Q: The target is L-dopachrome isomerase from Synechococcales: MPLINIQASVPAVADANSLLQELSSKLAELLGKPEKYVMTSLQCGVPMTFSGNTEPTCYVEVKSIGALDGSRTQEVSELVCGHIEQNLGIPADRIYIGFEDVPARLWGWNGSTFG

The starting binder is a nanobody: EVQLVESGGGLVQPGGSLRLSCAASGFMFKFYAMSWVRQAPGKGLEWVATIRDYGSKTDYVDSVKGRFTISRDNAKKSLYLQMNSLRAEDTAVYYCARGNKFFLGRMYRGQGTLVTVSS

The two are predicted to dock like this:
């Protein structure tokens, strides 16, 4: 039940839907999760700083019920950084990714929870 | 750390061909777009070509379209540039770089390989 939220300081891009659909497929495959439950979102034009300057930067949240062990978060970090670099022009050294392993009972969907 | 090592440069006559190679290490190559950039003598860096992480989408500067082909082998962590119909204006140091043209001047790039096109 992965969720990826992206906040970026760059202007909105015309191909945002394709960017998010491609990321959804890549993330589902990497995490071994059904894409049916994958959500991706992108917010551009966010006022942001990193290292004290306003050059292009990005904050990403990745939440999942499991599948976020130590080696997997490294793989997700590289997949996400590569995807953001090539689609938004933001260098990987200006991207933060926060990971959260969420208990199934704390993930609501369709009027219920997964746990 | 990111390491990129170019090879395959040399002296070639106009109209000739060369194939450049780049060996990558220190990152998960398959997840990143890769580029070739070049620097002619006394000039700034010029972006030449980019290939997406899955290799299905490429982009080229207009001056090389139809003559150059960028490709990658993710299993070998290698990037290639096939250069055909070479012209004197293609003379440059060619660099393998991670990323696309948005990052020109701040890309992780190798030490380069010299291509000289001369009679």
């Amino acid at each position: 039940m992965p969720l990826i939220n992206i906040q970026a300081s760059v202007p909105a891009v015309a191909d945002a839907n394709s960017l998010l659909q491609e990321l959804s497929s890549k993330l589902a495959e990497l995490l071994g999760k059904p894409e049916k439950y994958v959500m991706t979102s992108l917010q551009c034009g966010v006022p942001m700083t990193f290292s004290g300057n306003t050059e292009p930067t990005c904050y990403v949240e990745v939440k999942s019920i499991g599948a976020l062990d130590g080696s997997r978060t490294q793989e997700v970090s590289e997949l996400v950084c590569g995807h953001i670099e090539q689609n938004l022009g933001i260098p990987a050294d200006r991207i933060y990714i926060g990971f959260e392993d969420v208990p199934a009972r704390l993930w609501g969907w369709n009027g219920s929870t997964f746990g | 750390e990111v390491q990129l090592v170019e090879s395959g440069g040399g002296l070639v006559q106009p109209g000739g061909s060369l194939r450049l190679s780049c060996a990558a290490s220190g990152f998960m190559f398959k997840f990143y777009a890769m580029s070739w950039v070049r620097q002619a003598p006394g000039k700034g860096l010029e972006w030449v070509a980019t290939i997406r992480d899955y290799g299905s989408k490429t982009d080229y500067v207009d001056s090389v379209k139809g003559r150059f082909t960028i490709s990658r082998d993710n299993a070998k962590k290698s990037l290639y540039l096939q250069m055909n119909s070479l012209r004197a204006e293609d003379t440059a140091v060619y660099y393998c770089a991670r990323g696309n043209k948005f990052f020109l001047g701040r890309m992780y790039r190798g030490q380069g390989t010299l291509v000289t096109v001369s009679s």

Where do they meet?

A: Structures and outcomes here are all computed predictions, not measurements. Numbering runs sequentially along each chain, without an antibody scheme. The binder's CDR1 and CDR2 loops cover a helical surface carrying target Glu22, Lys26, Glu78, Gly82 and Gln86, while CDR3 reaches the target loop around Pro91.

Q: Binder Phe102, in CDR3, has no stable contact. Does changing Phe102 to Arg make a stronger binder or a weaker one?

A: A weaker one, as predicted. Arg reaches target Asp15 and the Asn87 backbone, but the binder shifts and its Tyr32 loses a hydrogen bond to target Glu78. The new contacts apparently cost more than they return.

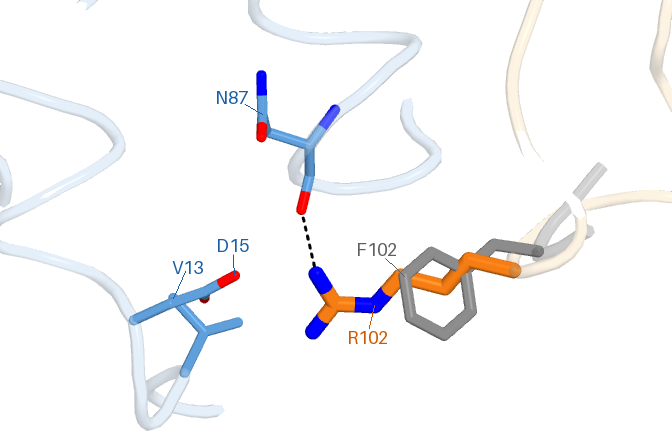
Phe102 to Arg near target Asp15 and Asn87, with the old side chain overlaid in gray, the new in orange and target residues in blue. In every panel, a dashed line is a polar contact in that particular model; the text goes by what most predictions agree on, which may be fewer bonds.

Q: Binder Phe103 rests against target Glu85, Gly89, Ile90 and Pro91. Would Phe103 to Leu lose grip?

A: No, its predicted grip tightens, making this the running best. Leu touches only Glu85 and Pro91, so a better fit may matter more than broad contact.

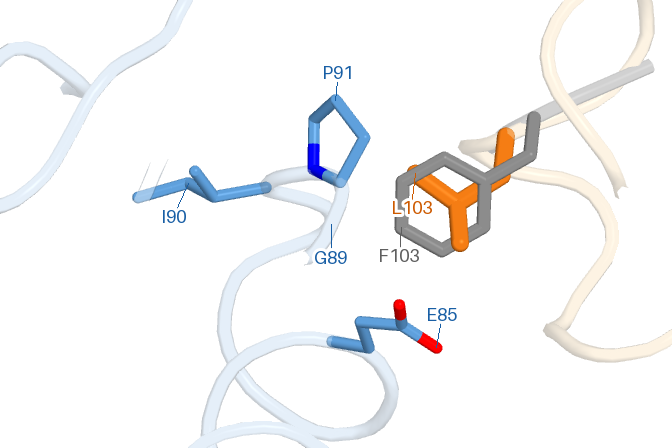
Phe103 to Leu beside target Glu85 and Pro91.

Q: Binder Tyr32, in CDR1, hydrogen-bonds to target Glu78 and covers Gly82 and Glu85. Does Tyr32 to Thr, together with Leu103 to Thr, strengthen the hold?

A: No, predicted binding gets far weaker, with no reliable placement. Both changes remove packing surface, though their effects cannot be separated.

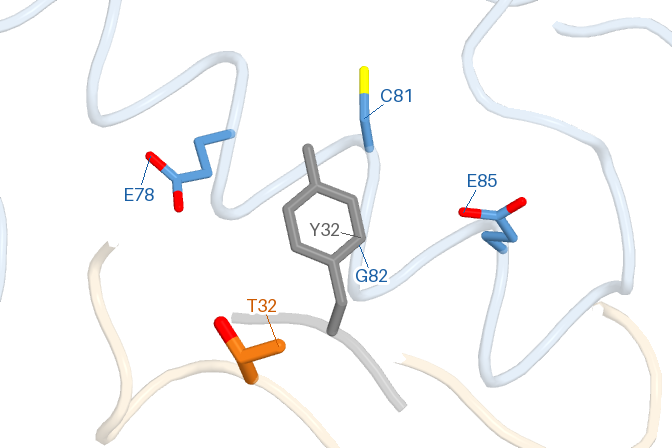
Tyr32 to Thr beside target Glu78, Gly82 and Glu85.

Q: Binder Asp53, in CDR2, forms a salt bridge with target Lys26 and hydrogen-bonds to Gln86. Say we change Asp53 to Ser. Gain, loss or no real difference?

A: A large predicted loss, leaving the binder's position uncertain. Ser is shorter and neutral, so the missing salt bridge is a likely cause.

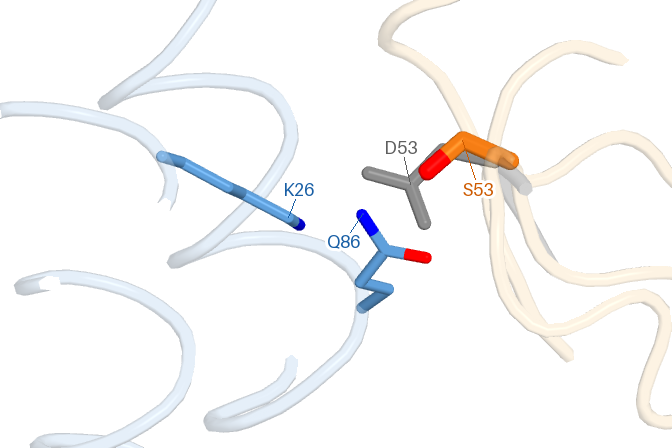
Asp53 to Ser, overlaid on the earlier pose, with target Lys26 and Gln86.

Q: Binder Arg52 pairs with target Glu22 and touches Gln86 and Asn87. Is Arg52 to Tyr plus Asp53 to Gln predicted to bind better?

A: No, far worse, and no convincing complex emerges. Neither replacement is charged, which presumably costs CDR2 its salt bridges.

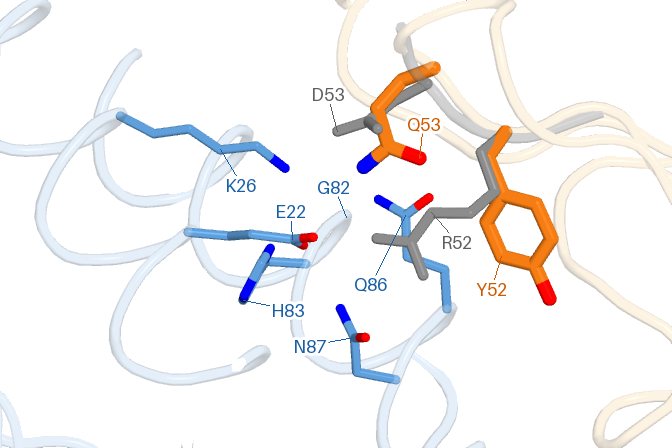
Arg52 to Tyr and Asp53 to Gln, overlaid near target Glu22, Lys26 and Gln86.

Q: Binder Met28, in CDR1, lies against target Glu75 and Glu78. Is the Met28 to Lys variant stronger or weaker than the running best?

A: Far weaker in the prediction, without a dependable pose. Lys might seem suited to glutamates, but this spot may prefer nonpolar packing against their carbon chains.

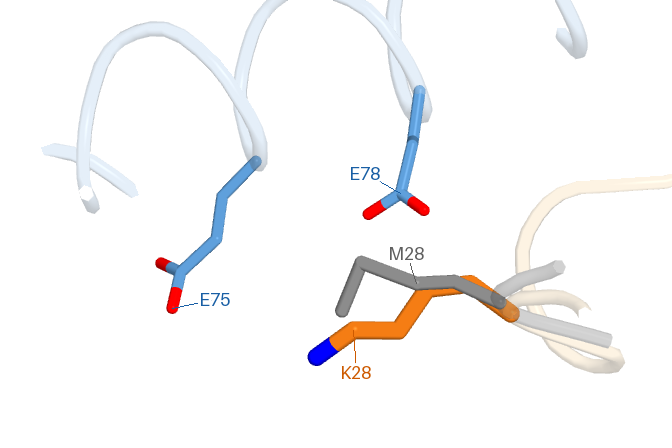
Met28 to Lys beside target Glu75 and Glu78.

Q: Binder Phe27 grazes target Glu78, and binder Ala33 sits against target Gln86. Would Phe27 to His with Ala33 to Tyr loosen the grip?

A: Yes, the predicted grip loosens sharply, and placement becomes unclear. Tyr may crowd Gln86, but this step isolates neither change.

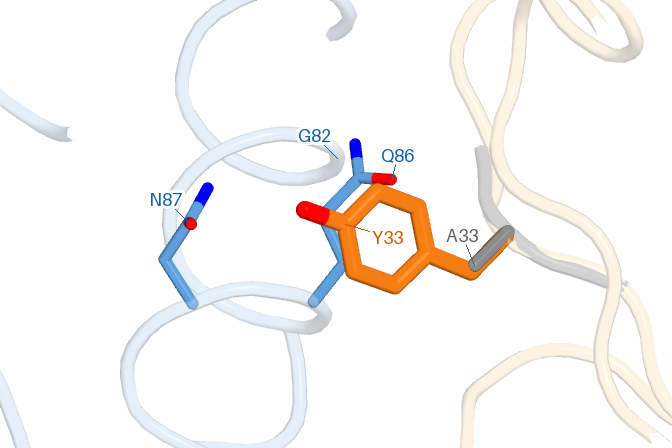
Ala33 to Tyr, overlaid near target Gly82, Gln86 and Asn87.

Q: Binder Leu103 and Arg106 both touch target Pro91. Does Leu103 to Asn with Arg106 to Phe strengthen binding?

A: No, it is computed to be much weaker. Neither new residue keeps a stable contact, suggesting that CDR3 loses its purchase on that loop.

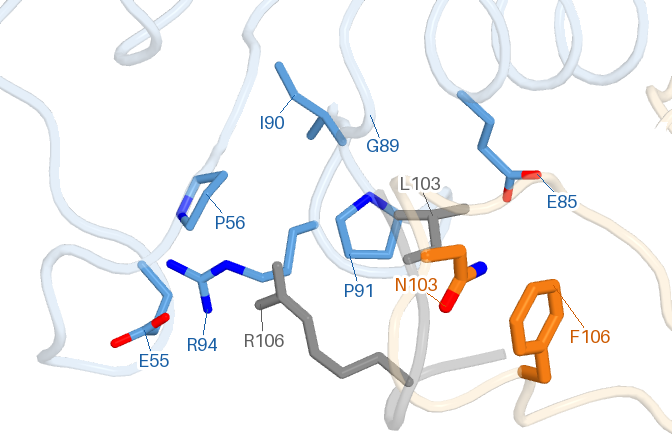
Leu103 to Asn and Arg106 to Phe near target Glu85, Pro91 and Arg94.

Q: Suppose we change Leu103 to Tyr, where Leu meets target Glu85 and Pro91. Gain, loss or neither?

A: A predicted loss. Tyr touches target Pro56, Gly89 and Pro91 but leaves Glu85. As with Phe, a ring seems to fit less well than Leu.

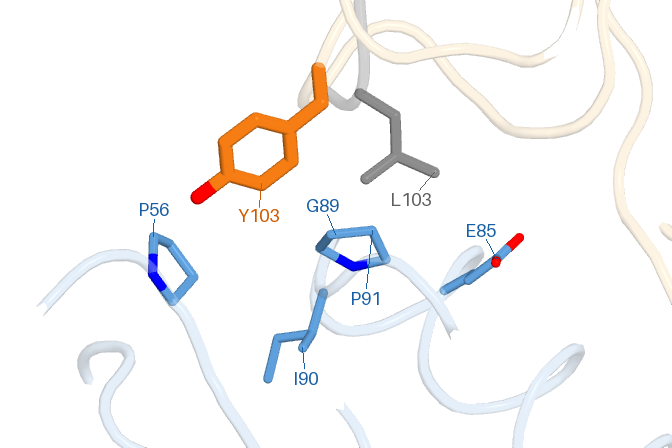
Leu103 to Tyr among target Pro56, Glu85, Gly89 and Pro91.

Q: Binder Phe27 only brushes target Glu78, while binder Tyr32 hydrogen-bonds to it. Is Phe27 to Tyr with Tyr32 to Trp the better binder?

A: Yes, predicted better, and both changes join Leu103 in the running best. Tyr27 still hardly meets the target. Trp32 keeps the hydrogen bond and extends its packing to target Cys81 and Ala92, although binder Arg98 loses its salt bridge to target Glu85. The larger ring is a plausible contributor, but neither change can take sole credit.

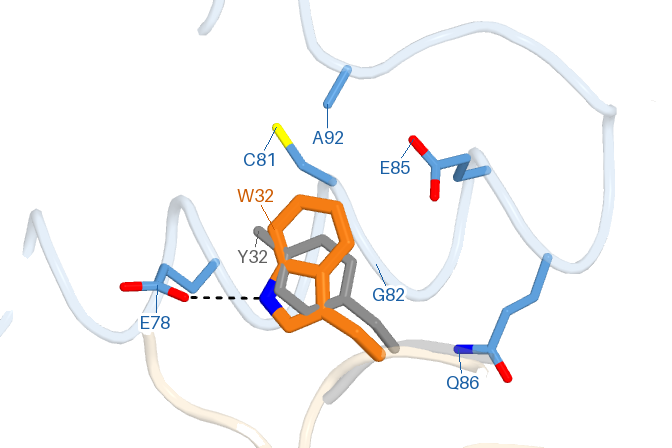
Tyr32 to Trp with target Glu78, Cys81, Glu85 and Ala92.

Q: Binder Asp53 pairs with target Lys26, and binder Arg106 now pairs with target Asp93. Is Asp53 to Tyr with Arg106 to Ala stronger or weaker?

A: Weaker, by prediction. Tyr53 contacts target Leu79, His83 and Gln86, while Ala106 has no steady partner. The added packing probably cannot repay the lost salt bridges.

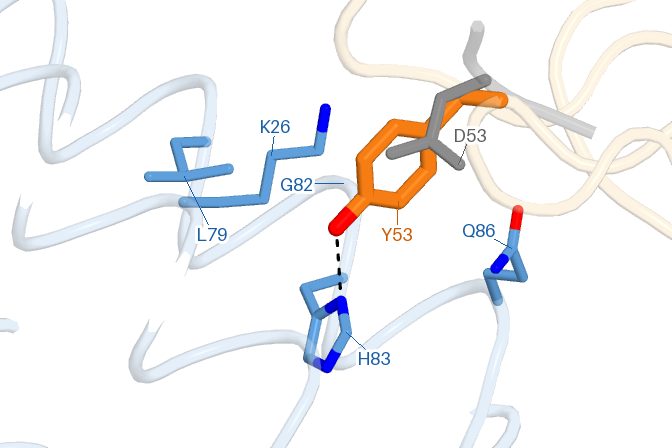
Asp53 to Tyr near target Lys26, Leu79, His83 and Gln86.

Q: Binder Phe102 still lacks a lasting contact. Would Phe102 to Arg lose grip in this background?

A: Yes, the modelled grip loosens greatly. Arg hydrogen-bonds to the backbone of target Asn87, the binder shifts again, and its Trp32 leaves target Glu78. Arg here seems to favor a poorer orientation.

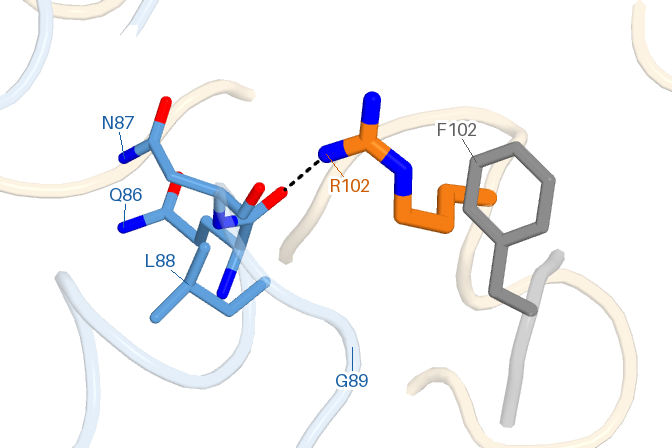
Phe102 to Arg beside target Gln86, Asn87 and Leu88.

Q: Does Asp53 to Asn, at the contact with target Lys26 and Gln86, strengthen the hold?

A: No, predicted binding falls steeply, with no trustworthy pose. Asn has nearly the shape of Asp, which points to the negative charge as the important feature.

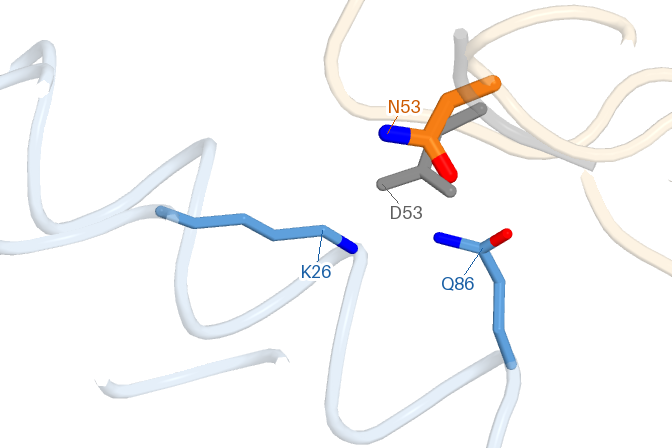
Asp53 to Asn, overlaid near target Lys26 and Gln86.

Q: Say we change Arg52 to Tyr alone, replacing the partner of target Glu22. Gain, loss or neither?

A: A large computed loss. Tyr finds no stable contact, and the binder shifts, pulling its Phe31 and Trp32 off target Glu78. Arg52 likely helps set the orientation.

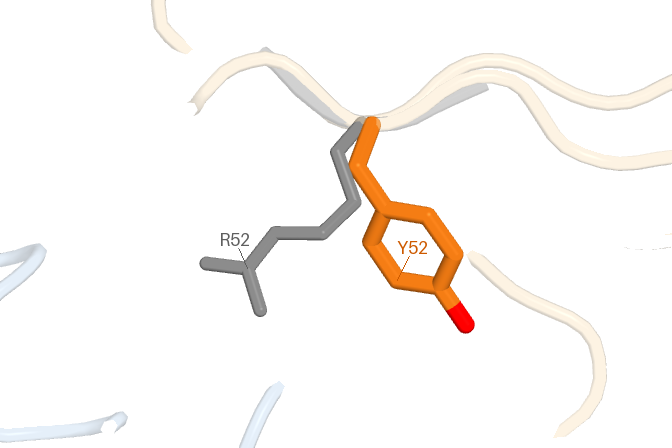
Arg52 to Tyr, with the old binder laid onto the new pose and no target residue near enough to draw.

Q: Binder Tyr54, in CDR2, leans on target Lys26. Is Tyr54 to Asp predicted to bind better?

A: Yes, predicted better, and it is carried into the running best. Asp54 makes no stable contact, so contacts do not explain the gain. Longer-range attraction to Lys26 is one possibility.

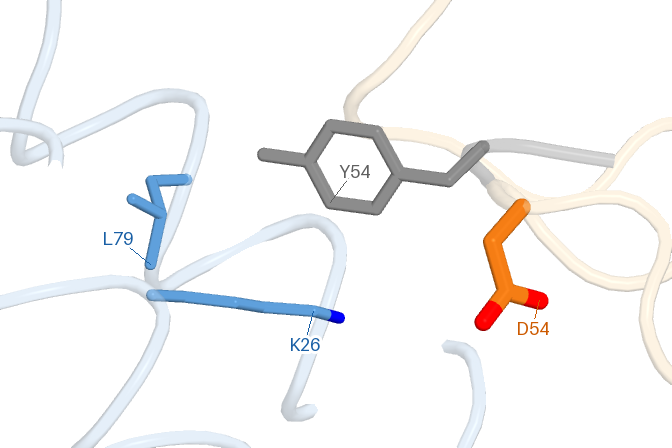
Tyr54 to Asp near target Lys26 and Leu79.

Q: Binder Trp32 spans target Glu78, Cys81, Gly82, Glu85 and Ala92. Is Trp32 to Thr stronger or weaker?

A: Much weaker, as modelled. Thr only skims target Gly82 and Gln86. Glycine leaves room on the helix surface that Thr is probably too small to fill.

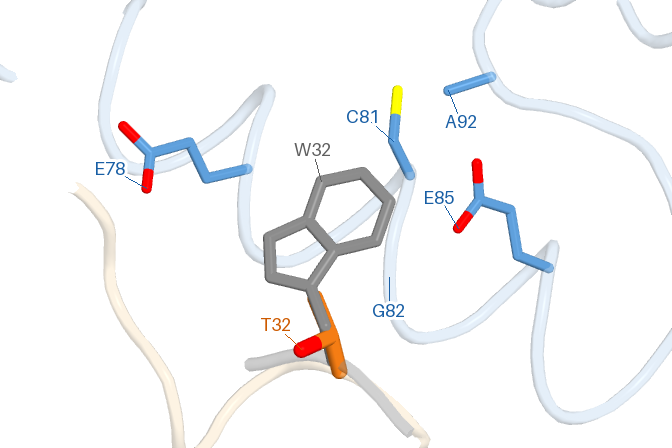
Trp32 to Thr with target Glu78, Gly82 and Ala92.

Q: Would Met28 to Phe lose grip where Met meets target Glu75 and Glu78?

A: No, the expected grip is about the same, and Met stays. Phe preserves that packing and a backbone hydrogen bond to Glu78, consistent with either nonpolar side chain serving.

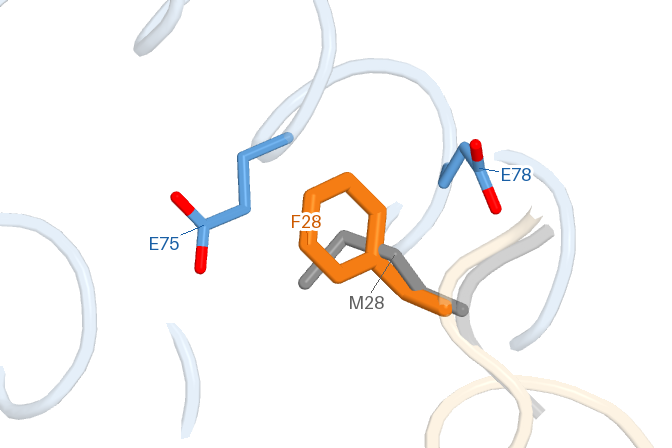
Met28 to Phe beside target Glu75 and Glu78.

Q: Binder Trp32 covers the helix around target Gly82, and binder Arg52 pairs with target Glu22. Does Trp32 to Tyr with Arg52 to Asn strengthen binding?

A: No, it is predicted to weaken greatly. Tyr keeps most contacts but misses target Ala92, and Asn merely brushes target Gln86. Losing the Glu22 salt bridge may matter, though both changes could contribute.

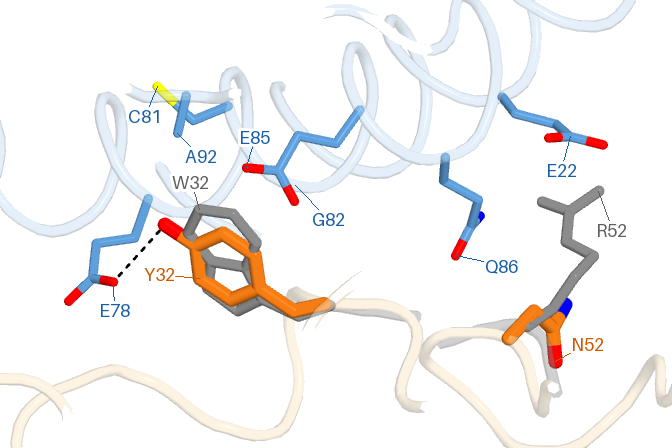
Trp32 to Tyr and Arg52 to Asn with target Glu22, Glu78, Gln86 and Ala92.

Q: Say we change Trp32 to Glu, where the ring lies against target Glu78 and Glu85. Gain, loss or neither?

A: A large predicted loss, with no settled placement. The ring is gone, and those glutamates probably repel the new negative charge.

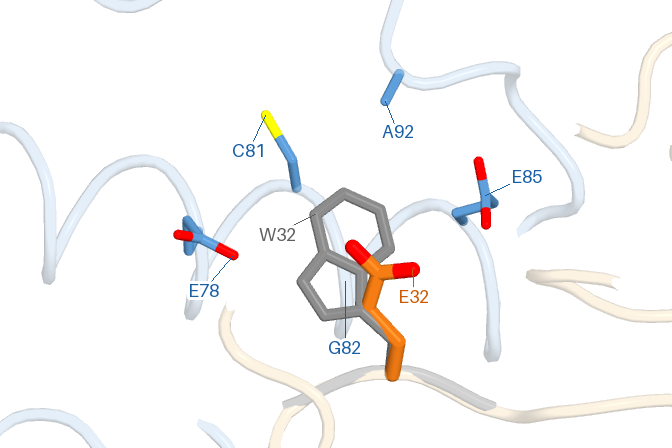
Trp32 to Glu, overlaid near target Glu78, Gly82 and Glu85.

Q: Which design comes out best overall?

A: The one carrying Phe27 to Tyr, Tyr32 to Trp, Tyr54 to Asp and Phe103 to Leu. It has a confidently modelled interface and is predicted to bind far better than the start: EVQLVESGGGLVQPGGSLRLSCAASGYMFKFWAMSWVRQAPGKGLEWVATIRDDGSKTDYVDSVKGRFTISRDNAKKSLYLQMNSLRAEDTAVYYCARGNKFLLGRMYRGQGTLVTVSS

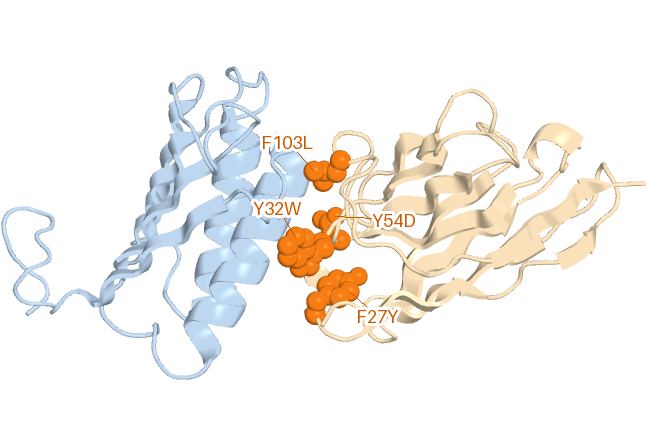
The whole final complex, with the target pale blue, the binder pale orange and side chains that differ from the start as orange spheres.

Q: What does this target want from a binder?

A: The predictions favor a large aromatic at binder position 32, covering target Gly82 and hydrogen-bonding to Glu78, with nonpolar Met or Phe at binder position 28. In CDR2 they favor Arg52 and Asp53, matching the charges of target Glu22 and Lys26, and Asp over Tyr at binder position 54. In CDR3 they prefer Leu103 to an aromatic against target Pro91. Binder Ala33 and Arg106 seem worth keeping, though neither is changed alone.

They disfavor a small or acidic residue at binder position 32, neutral replacements at 52 or 53, Lys at 28, and Arg at 102, whose new contacts come with a shift of the whole binder.